Scientist: What is the target, and where does the binder sit?

Colleague: It is a beta-lactamase-inhibitor-like, PepSY-like domain-containing protein from Bacteroidota. The site spans its N-terminal segment and a face of strands bearing hydrophobic and charged side chains. Every verdict on binding comes from a predicted interface, so structures and outcomes alike are computed, not measured.

Scientist: The target sequence is MKNILSKIFKFSSVSLPEAVKDSFFQKFGDSINVEWLHSDDFYEAIFYLEGIEYIAHFDSVGKLINLKKNLPIHATPEHIKQKAALHGELMNVIEIIEEEIVGYELIIRDEALIRYSLLLNEKGGLIQKNKL

The starting 67-residue minibinder is MRVYPDRGLPHEEFLEELGFELLEVSERNPNLRLVRDRDGNLYVVIAVFQYGYRVYDYDPDTDEFYR

Backbone model:
């Protein structure tokens, strides 16, 4: 049977602390295609909500630590797109929310087709730029 | 977990670059893949956010993968 992936991920989700399950349902109950991973320090949910991909991290008591949202480029705030344009073509946008602090991780491609990762704060201030 | 540099590549280009044979794509979440390298080692590959990816060693004897 070639359903190894479904077996692996179902097994992971069965081991979730009840507090994590409850917190996830409370916050993201309309989600679909939820897959769970357990890492050393957190539980990770990869899921879709209203057609957008999310990754959420919870601690063992169900506290949401970190939320990442794959924004469509057309839904990305204009000031973020304007900052991106100073560096090249905007290829991808991840909105990051941690402790109510909003940031953006961008993938940019310059005219030489070199890709960069940019980390911006909520106002579009450049925190870090890394060549990929 | 085996960490490959995030080069911002689409996941098809990533698999091609590393020479991975695709064994399974999850029907439930098409970003989840089971792949095999030329030496027969198995990996779970998670293509997240269209351009991001994670590669985990998969052990078929225990059904575990390493993060």
């Amino acid at each position: 049977m070639k359903n190894i992936l479904s077996k692996i991920f179902k097994f992971s989700s069965v081991s979730l602390p009840e507090a994590v399950k409850d917190s996830f349902f409370q916050k993201f109950g309309d989600s679909i295609n939820v897959e769970w991973l357990h890492s050393d320090d957190f539980y990770e949910a990869i899921f879709y909500l209203e057609g957008i991909e999310y990754i959420a991290h919870f601690d063992s008591v169900g506290k949401l630590i970190n939320l990442k949202k794959n924004l469509p480029i057309h839904a990305t705030p204009e000031h973020i797109k304007q900052k991106a344009a100073l560096h090249g073509e905007l290829m991808n946008v991840i909105e990051i929310i941690e402790e109510e602090i909003v940031g953006y991780e961008l993938i940019i491609r310059d005219e030489a087709l070199i890709r960069y990762s940019l980390l911006l704060n909520e106002k579009g201030g450049l925190i870090q730029k890394n060549k990929l | 977990m085996r960490v490959y540099p995030d080069r911002g590549l689409p996941h098809e280009e990533f698999l091609e670059e590393l020479g991975f044979e695709l064994l399974e794509v999850s029907e439930r979440n098409p970003n989840l893949r089971l792949v095999r390298d030329r030496d027969g080692n198995l990996y779970v590959v998670i293509a997240v956010f269209q351009y991001g990816y994670r590669v985990y060693d998969y052990d078929p004897d225990t059904d575990e993968f390493y993060r």

Round 1 makes the binder replacements E24G, F49Y and Y58F. E24 hydrogen-bonds to the backbone of target I4 and L5, F49 nestles among target E53, Y54, I55, K68, N70 and I94, and Y58 touches target I4 and I8. What happens?

Colleague: The variant ranks lower and cannot be placed reliably. No single replacement can be blamed. The start remains the incumbent, the best design so far and the basis for the next round.

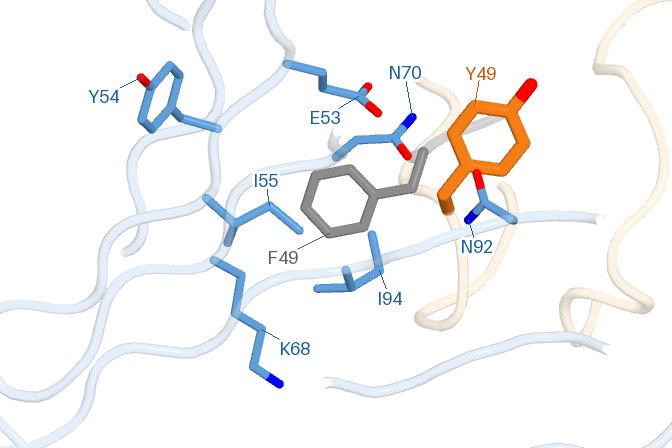
F49Y is shown near target Y54, I55 and I94, with the old side chain gray, the new one orange and target residues blue. Dashes in these pictures mark polar contacts in a single prediction; the text goes by what most predictions agree on, which may be fewer bonds.

Scientist: Round 2 tries R54Y, where the arginine forms a salt bridge with target E44.

Colleague: The ranking hardly moves, so the incumbent stays. Y54 leans on target I55, and binder Y56 now hydrogen-bonds to target E44, perhaps offsetting the lost bridge.

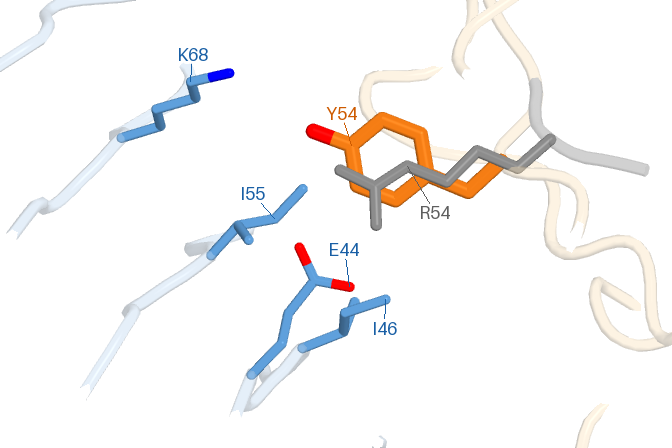
R54Y appears beside target E44, I46, I55 and K68.

Scientist: Round 3 combines E24R, L34I and F49M. E24 and L34 both contact target I4 and L5, while F49 fills the pocket around target I55.

Colleague: The predicted effect is neutral, and nothing is kept. In a shifted pose, R24 and I34 have no steady partners, but M49 occupies the same pocket. A flexible hydrophobic chain may be able to stand in for the ring.

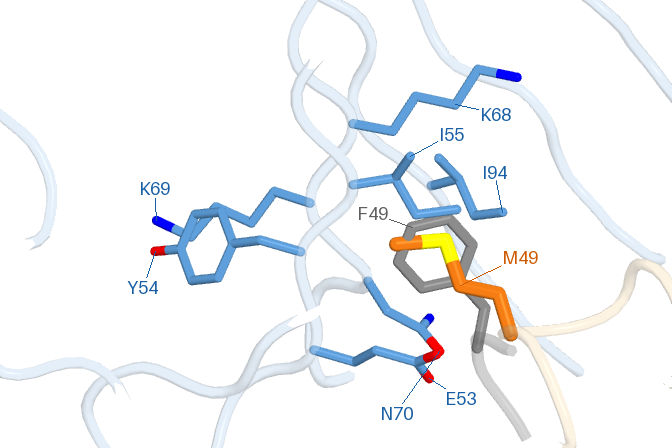
F49M is drawn among target Y54, I55, K68 and I94.

Scientist: Round 4 brings R7Y, A47Y and Y51T. R7 grazes target R115 and L132, A47 grazes target E53, and Y51 rests against target N92 and I107.

Colleague: That is a predicted loss, with no dependable placement. Shrinking Y51 or crowding position 47 could be responsible.

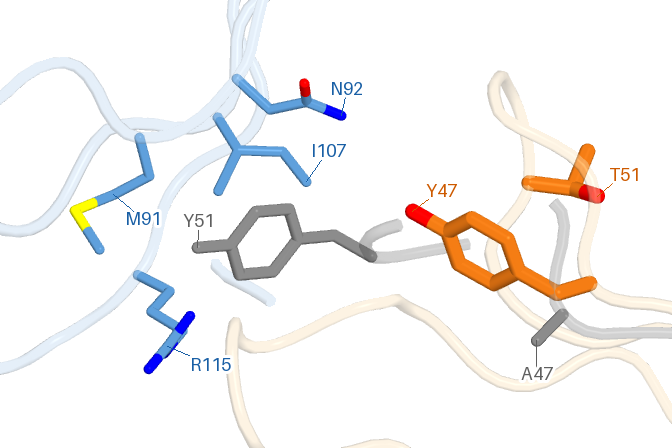
Y51T and A47Y are overlaid on the earlier pose near target N92 and I107.

Scientist: What of R7M, F49D and R67H in round 5? R7 skims target R115, F49 sits in its pocket, and R67 touches target S39.

Colleague: Together they are expected to reduce affinity. The pose is uncertain, but burying a carboxylate beside target E53 would plausibly be costly.

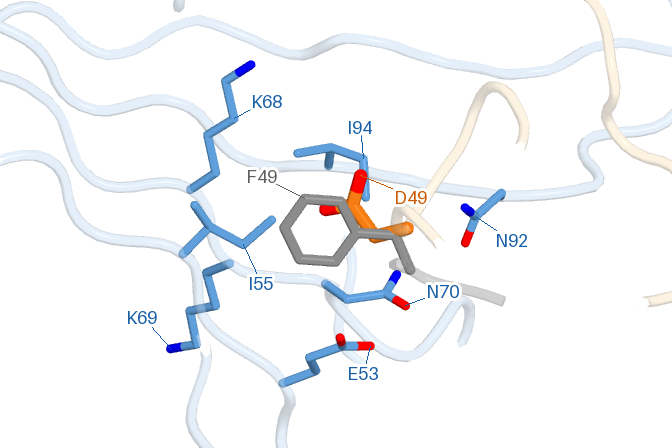
F49D is overlaid on the earlier pose near target E53, I55 and K68.

Scientist: Round 6 has G8S, E24D and L32I. The G8 backbone hydrogen-bonds to target R115, E24 holds the target's N-terminal backbone, and L32 meets target F9 and E35.

Colleague: It ranks about level, leaving the incumbent in place. S8 loses the bond, but D24 still holds that backbone, and I32 keeps both neighbours while adding target L5. The two conservative replacements seem to preserve their roles.

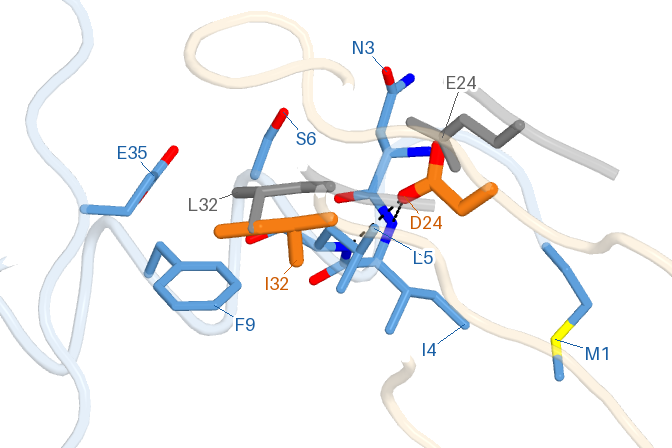
E24D and L32I are shown with target I4, L5, F9 and E35.

Scientist: Round 7 joins E24D, at that same backbone contact, to R28D and V48R. R28 forms a salt bridge with target E35, and V48 touches target I55.

Colleague: The predicted effect is negative, and no clear pose emerges. Since E24D is tolerated in round 6, suspicion falls on the reversed charge facing target E35 or the bulky arginine at 48.

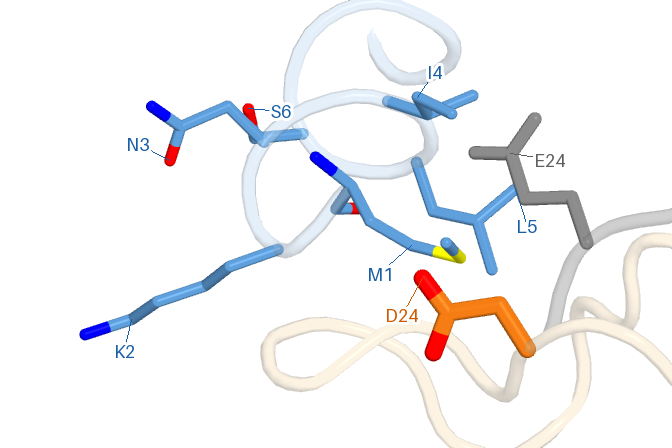
E24D appears beside target N3, I4 and L5.

Scientist: Round 8 makes G8D, L32F and V48H. On the target, G8 contacts R115, L32 contacts F9 and E35, and V48 contacts I55.

Colleague: This ranks lower. Rings may fit poorly where smaller aliphatic groups sit, though there is no trustworthy pose to confirm it.

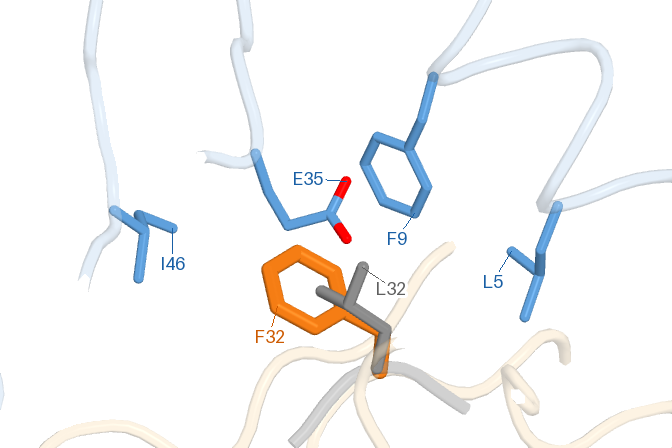
L32F is drawn with target L5, F9, E35 and I46.

Scientist: In round 9 come E24K, L32Y and R54K, at the contacts with the target's N-terminal backbone, F9 and E44, respectively.

Colleague: Affinity is expected to fall, and the binder's position is unresolved. Lysine cannot accept backbone hydrogen bonds, but neither can the arginine tolerated at 24 earlier. A second ring at 32 is therefore a suspect, though unproven.

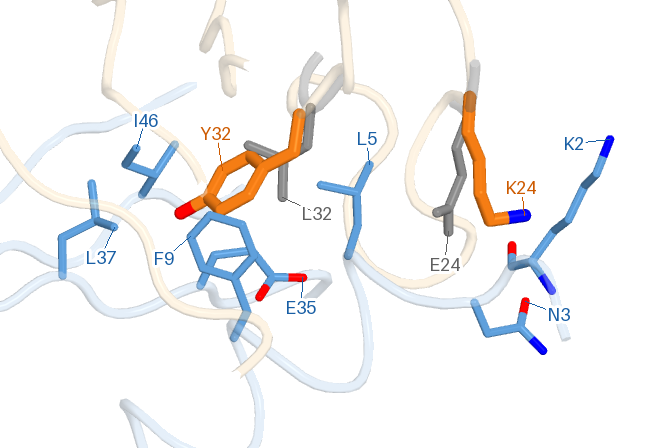
E24K and L32Y are overlaid on the earlier pose near target N3, L5 and F9.

Scientist: Round 10 tries G8L, L34A and Y58L. G8 bonds to target R115, L34 touches target I4 and L5, and Y58 touches target I4 and I8.

Colleague: Predicted affinity is essentially unchanged, so none is adopted. L8 has no steady partner, A34 retains both contacts, and L58 keeps target I8. Large side chains at 34 and 58 appear dispensable.

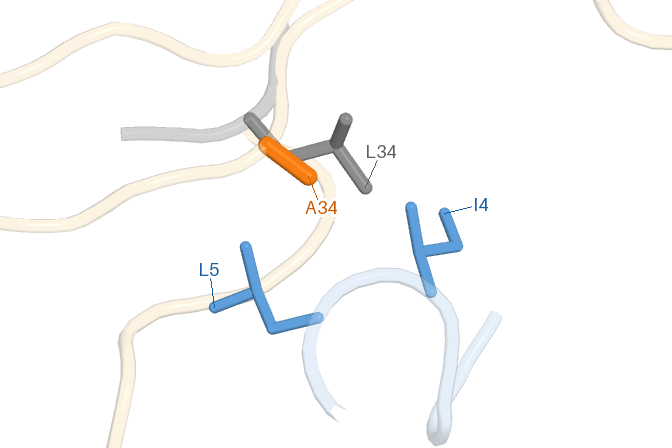
L34A is shown beside target I4 and L5.

Scientist: Round 11 is V48N alone, replacing the valine against target I55.

Colleague: It ranks far higher and becomes the incumbent. N48 hydrogen-bonds to target E53, and the pose shifts. Binder D6 and R7 gain salt bridges to target R115 and E105, respectively, while binder R28 loses its bridge to target E35. A small amide donor probably suits the nearby carboxylate, though the rearrangement may supply part of the gain.

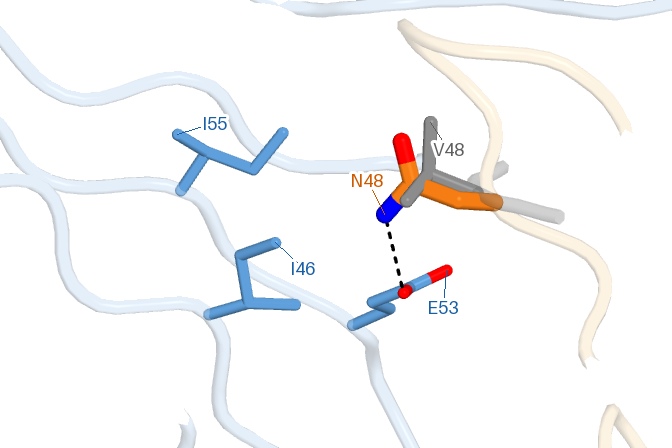
V48N appears with target I46, E53 and I55.

Scientist: Round 12 makes N29E, N48Y and Y51N. In the new pose, these binder residues hydrogen-bond to target Y48, E53 and E44, respectively.

Colleague: A large predicted loss follows, without a credible pose. Disturbing these polar contacts together is a likely cause, but their shares cannot be separated.

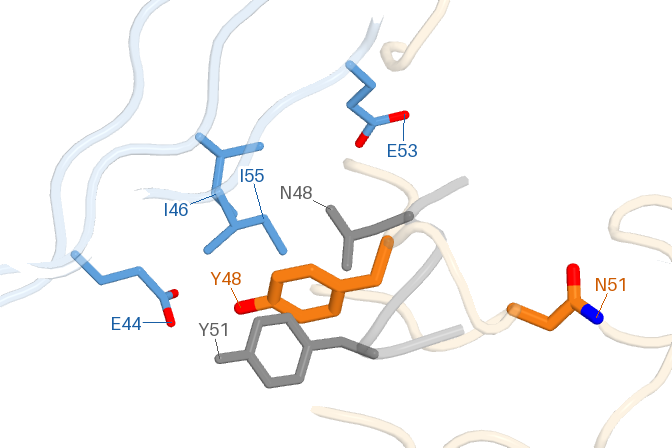
N48Y and Y51N are drawn near target E44, I46 and E53.

Scientist: Round 13 combines H11S, E24D and S26D. H11 has no steady partner, E24 holds the backbone of target N3 through L5, and S26 touches target L5.

Colleague: The set is expected to enhance affinity, and all three join the incumbent. S11 stays free, D24 touches target M1, and D26 only brushes target N3 and L5. Binder N29 gains a hydrogen bond to target N33, as does the F49 backbone to target E53. Contacts at the replaced positions do not explain the gain.

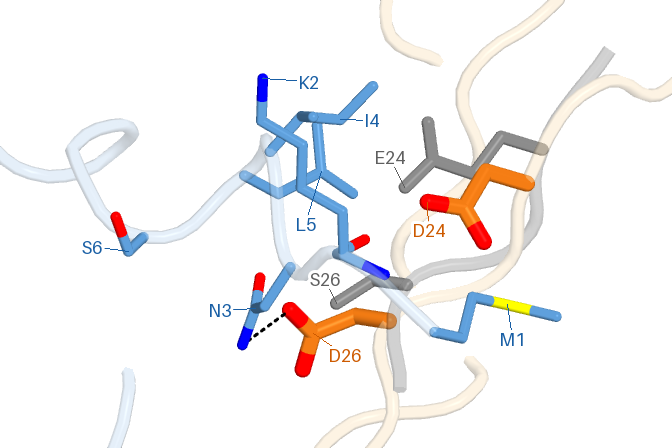
E24D and S26D are shown along target M1 through S6.

Scientist: Round 14 brings R28M, N31F and R33W. R28 lies against target I32, N31 hydrogen-bonds to target Y48 and E53, and R33 grazes target L5.

Colleague: The variant ranks lower. F31 touches the same partners without those hydrogen bonds, M28 and W33 make only glancing contact, and binder N29 loses its bond to target N33. The missing polar contacts may account for it.

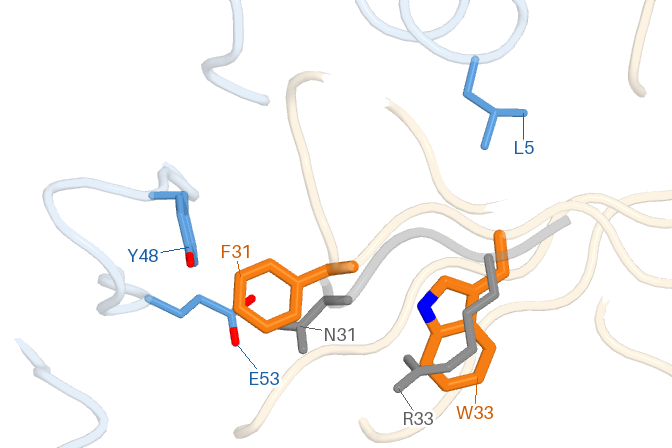
N31F and R33W appear with target L5, Y48 and E53.

Scientist: Round 15 changes only that arginine beside target I32, with R28E.

Colleague: The predicted effect is strongly negative, and the binder has no settled position. The I32 contact alone does not explain this. Repulsion from acidic target residues such as E35 might.

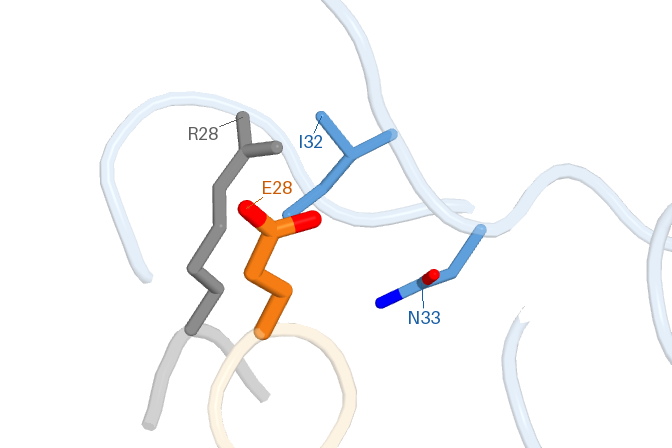
R28E is drawn beside target I32 and N33.

Scientist: Round 16 has D26N, R28K and F49Q. D26 brushes target N3 and L5, R28 meets target I32, and F49 fills its pocket.

Colleague: It ranks far lower and adopts a different pose. N26 reaches target F9 and F11, K28 has no steady contact, and Q49 retains only target E53. Glutamine may be too polar for the pocket, though it is not the only change.

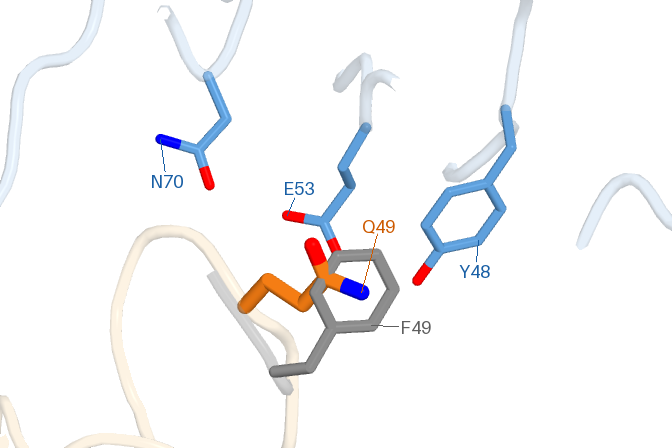
F49Q is shown near target Y48, E53 and N70, with the old binder overlaid on the new pose.

Scientist: Round 17 makes F49S by itself, at the ring lying against target Y54, I55 and I94.

Colleague: That is expected to reduce affinity sharply, and no reliable pose remains. Serine is probably too small and polar to fill a space that phenylalanine or methionine can occupy.

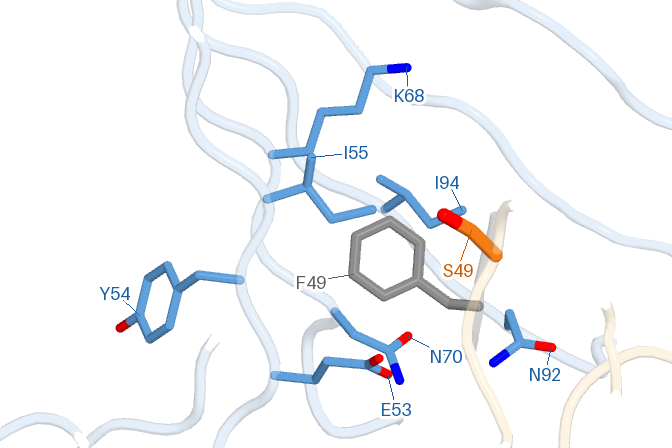
F49S is overlaid on the earlier pose among target Y54, I55, K68 and I94.

Scientist: Round 18 tries D6L, L32E and R33G. D6 pairs with target R115, L32 sits against target L5 and F9, and R33 skims target L5.

Colleague: The predicted loss is large, with the pose undetermined. Removing a salt bridge, putting charge against hydrophobic residues and loosening a strand with glycine could each contribute.

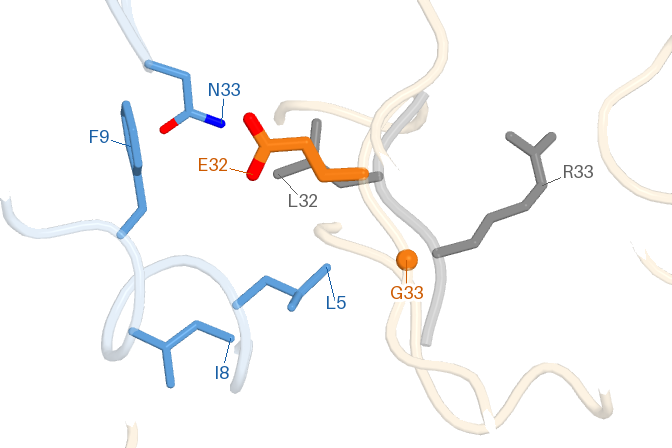
L32E and R33G appear near target L5, I8, F9 and N33.

Scientist: Which design comes out best?

Colleague: The incumbent from round 13, carrying H11S, E24D, S26D and V48N. It ranks far above the start, with a confidently predicted interface. Its sequence is MRVYPDRGLPSEEFLEELGFELLDVDERNPNLRLVRDRDGNLYVVIANFQYGYRVYDYDPDTDEFYR

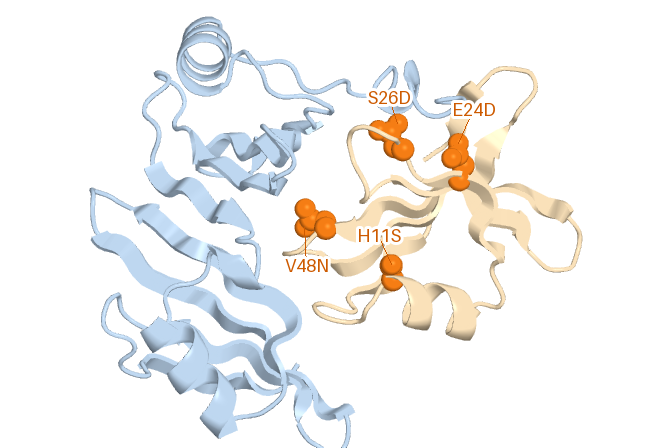
The final complex shows the target pale blue, the binder pale orange and the side chains that differ from the start as orange spheres.

Scientist: So what does this target want from a binder?

Colleague: The predictions favor a sizeable hydrophobic side chain at binder 49, in the pocket by target Y54, I55 and I94, and a small hydrogen-bond donor at 48 facing target E53. Single replacements support both, along with arginine over glutamate at 28.

With less direct support, they favor an amide at binder 31 for target Y48 and E53, tyrosine at 51 for target E44, and an aliphatic residue at 32 for target L5 and F9. Complementary charges surround these, with binder D6, R7, E13, R54 and D63 pairing with target R115, E105, R109, E35 and K7, respectively.

The clearest things to avoid are a small polar residue at binder 49 and an acid at 28. Bulky residues at 48 and rings or charge at 32 also look unfavorable, though they appear only alongside other replacements.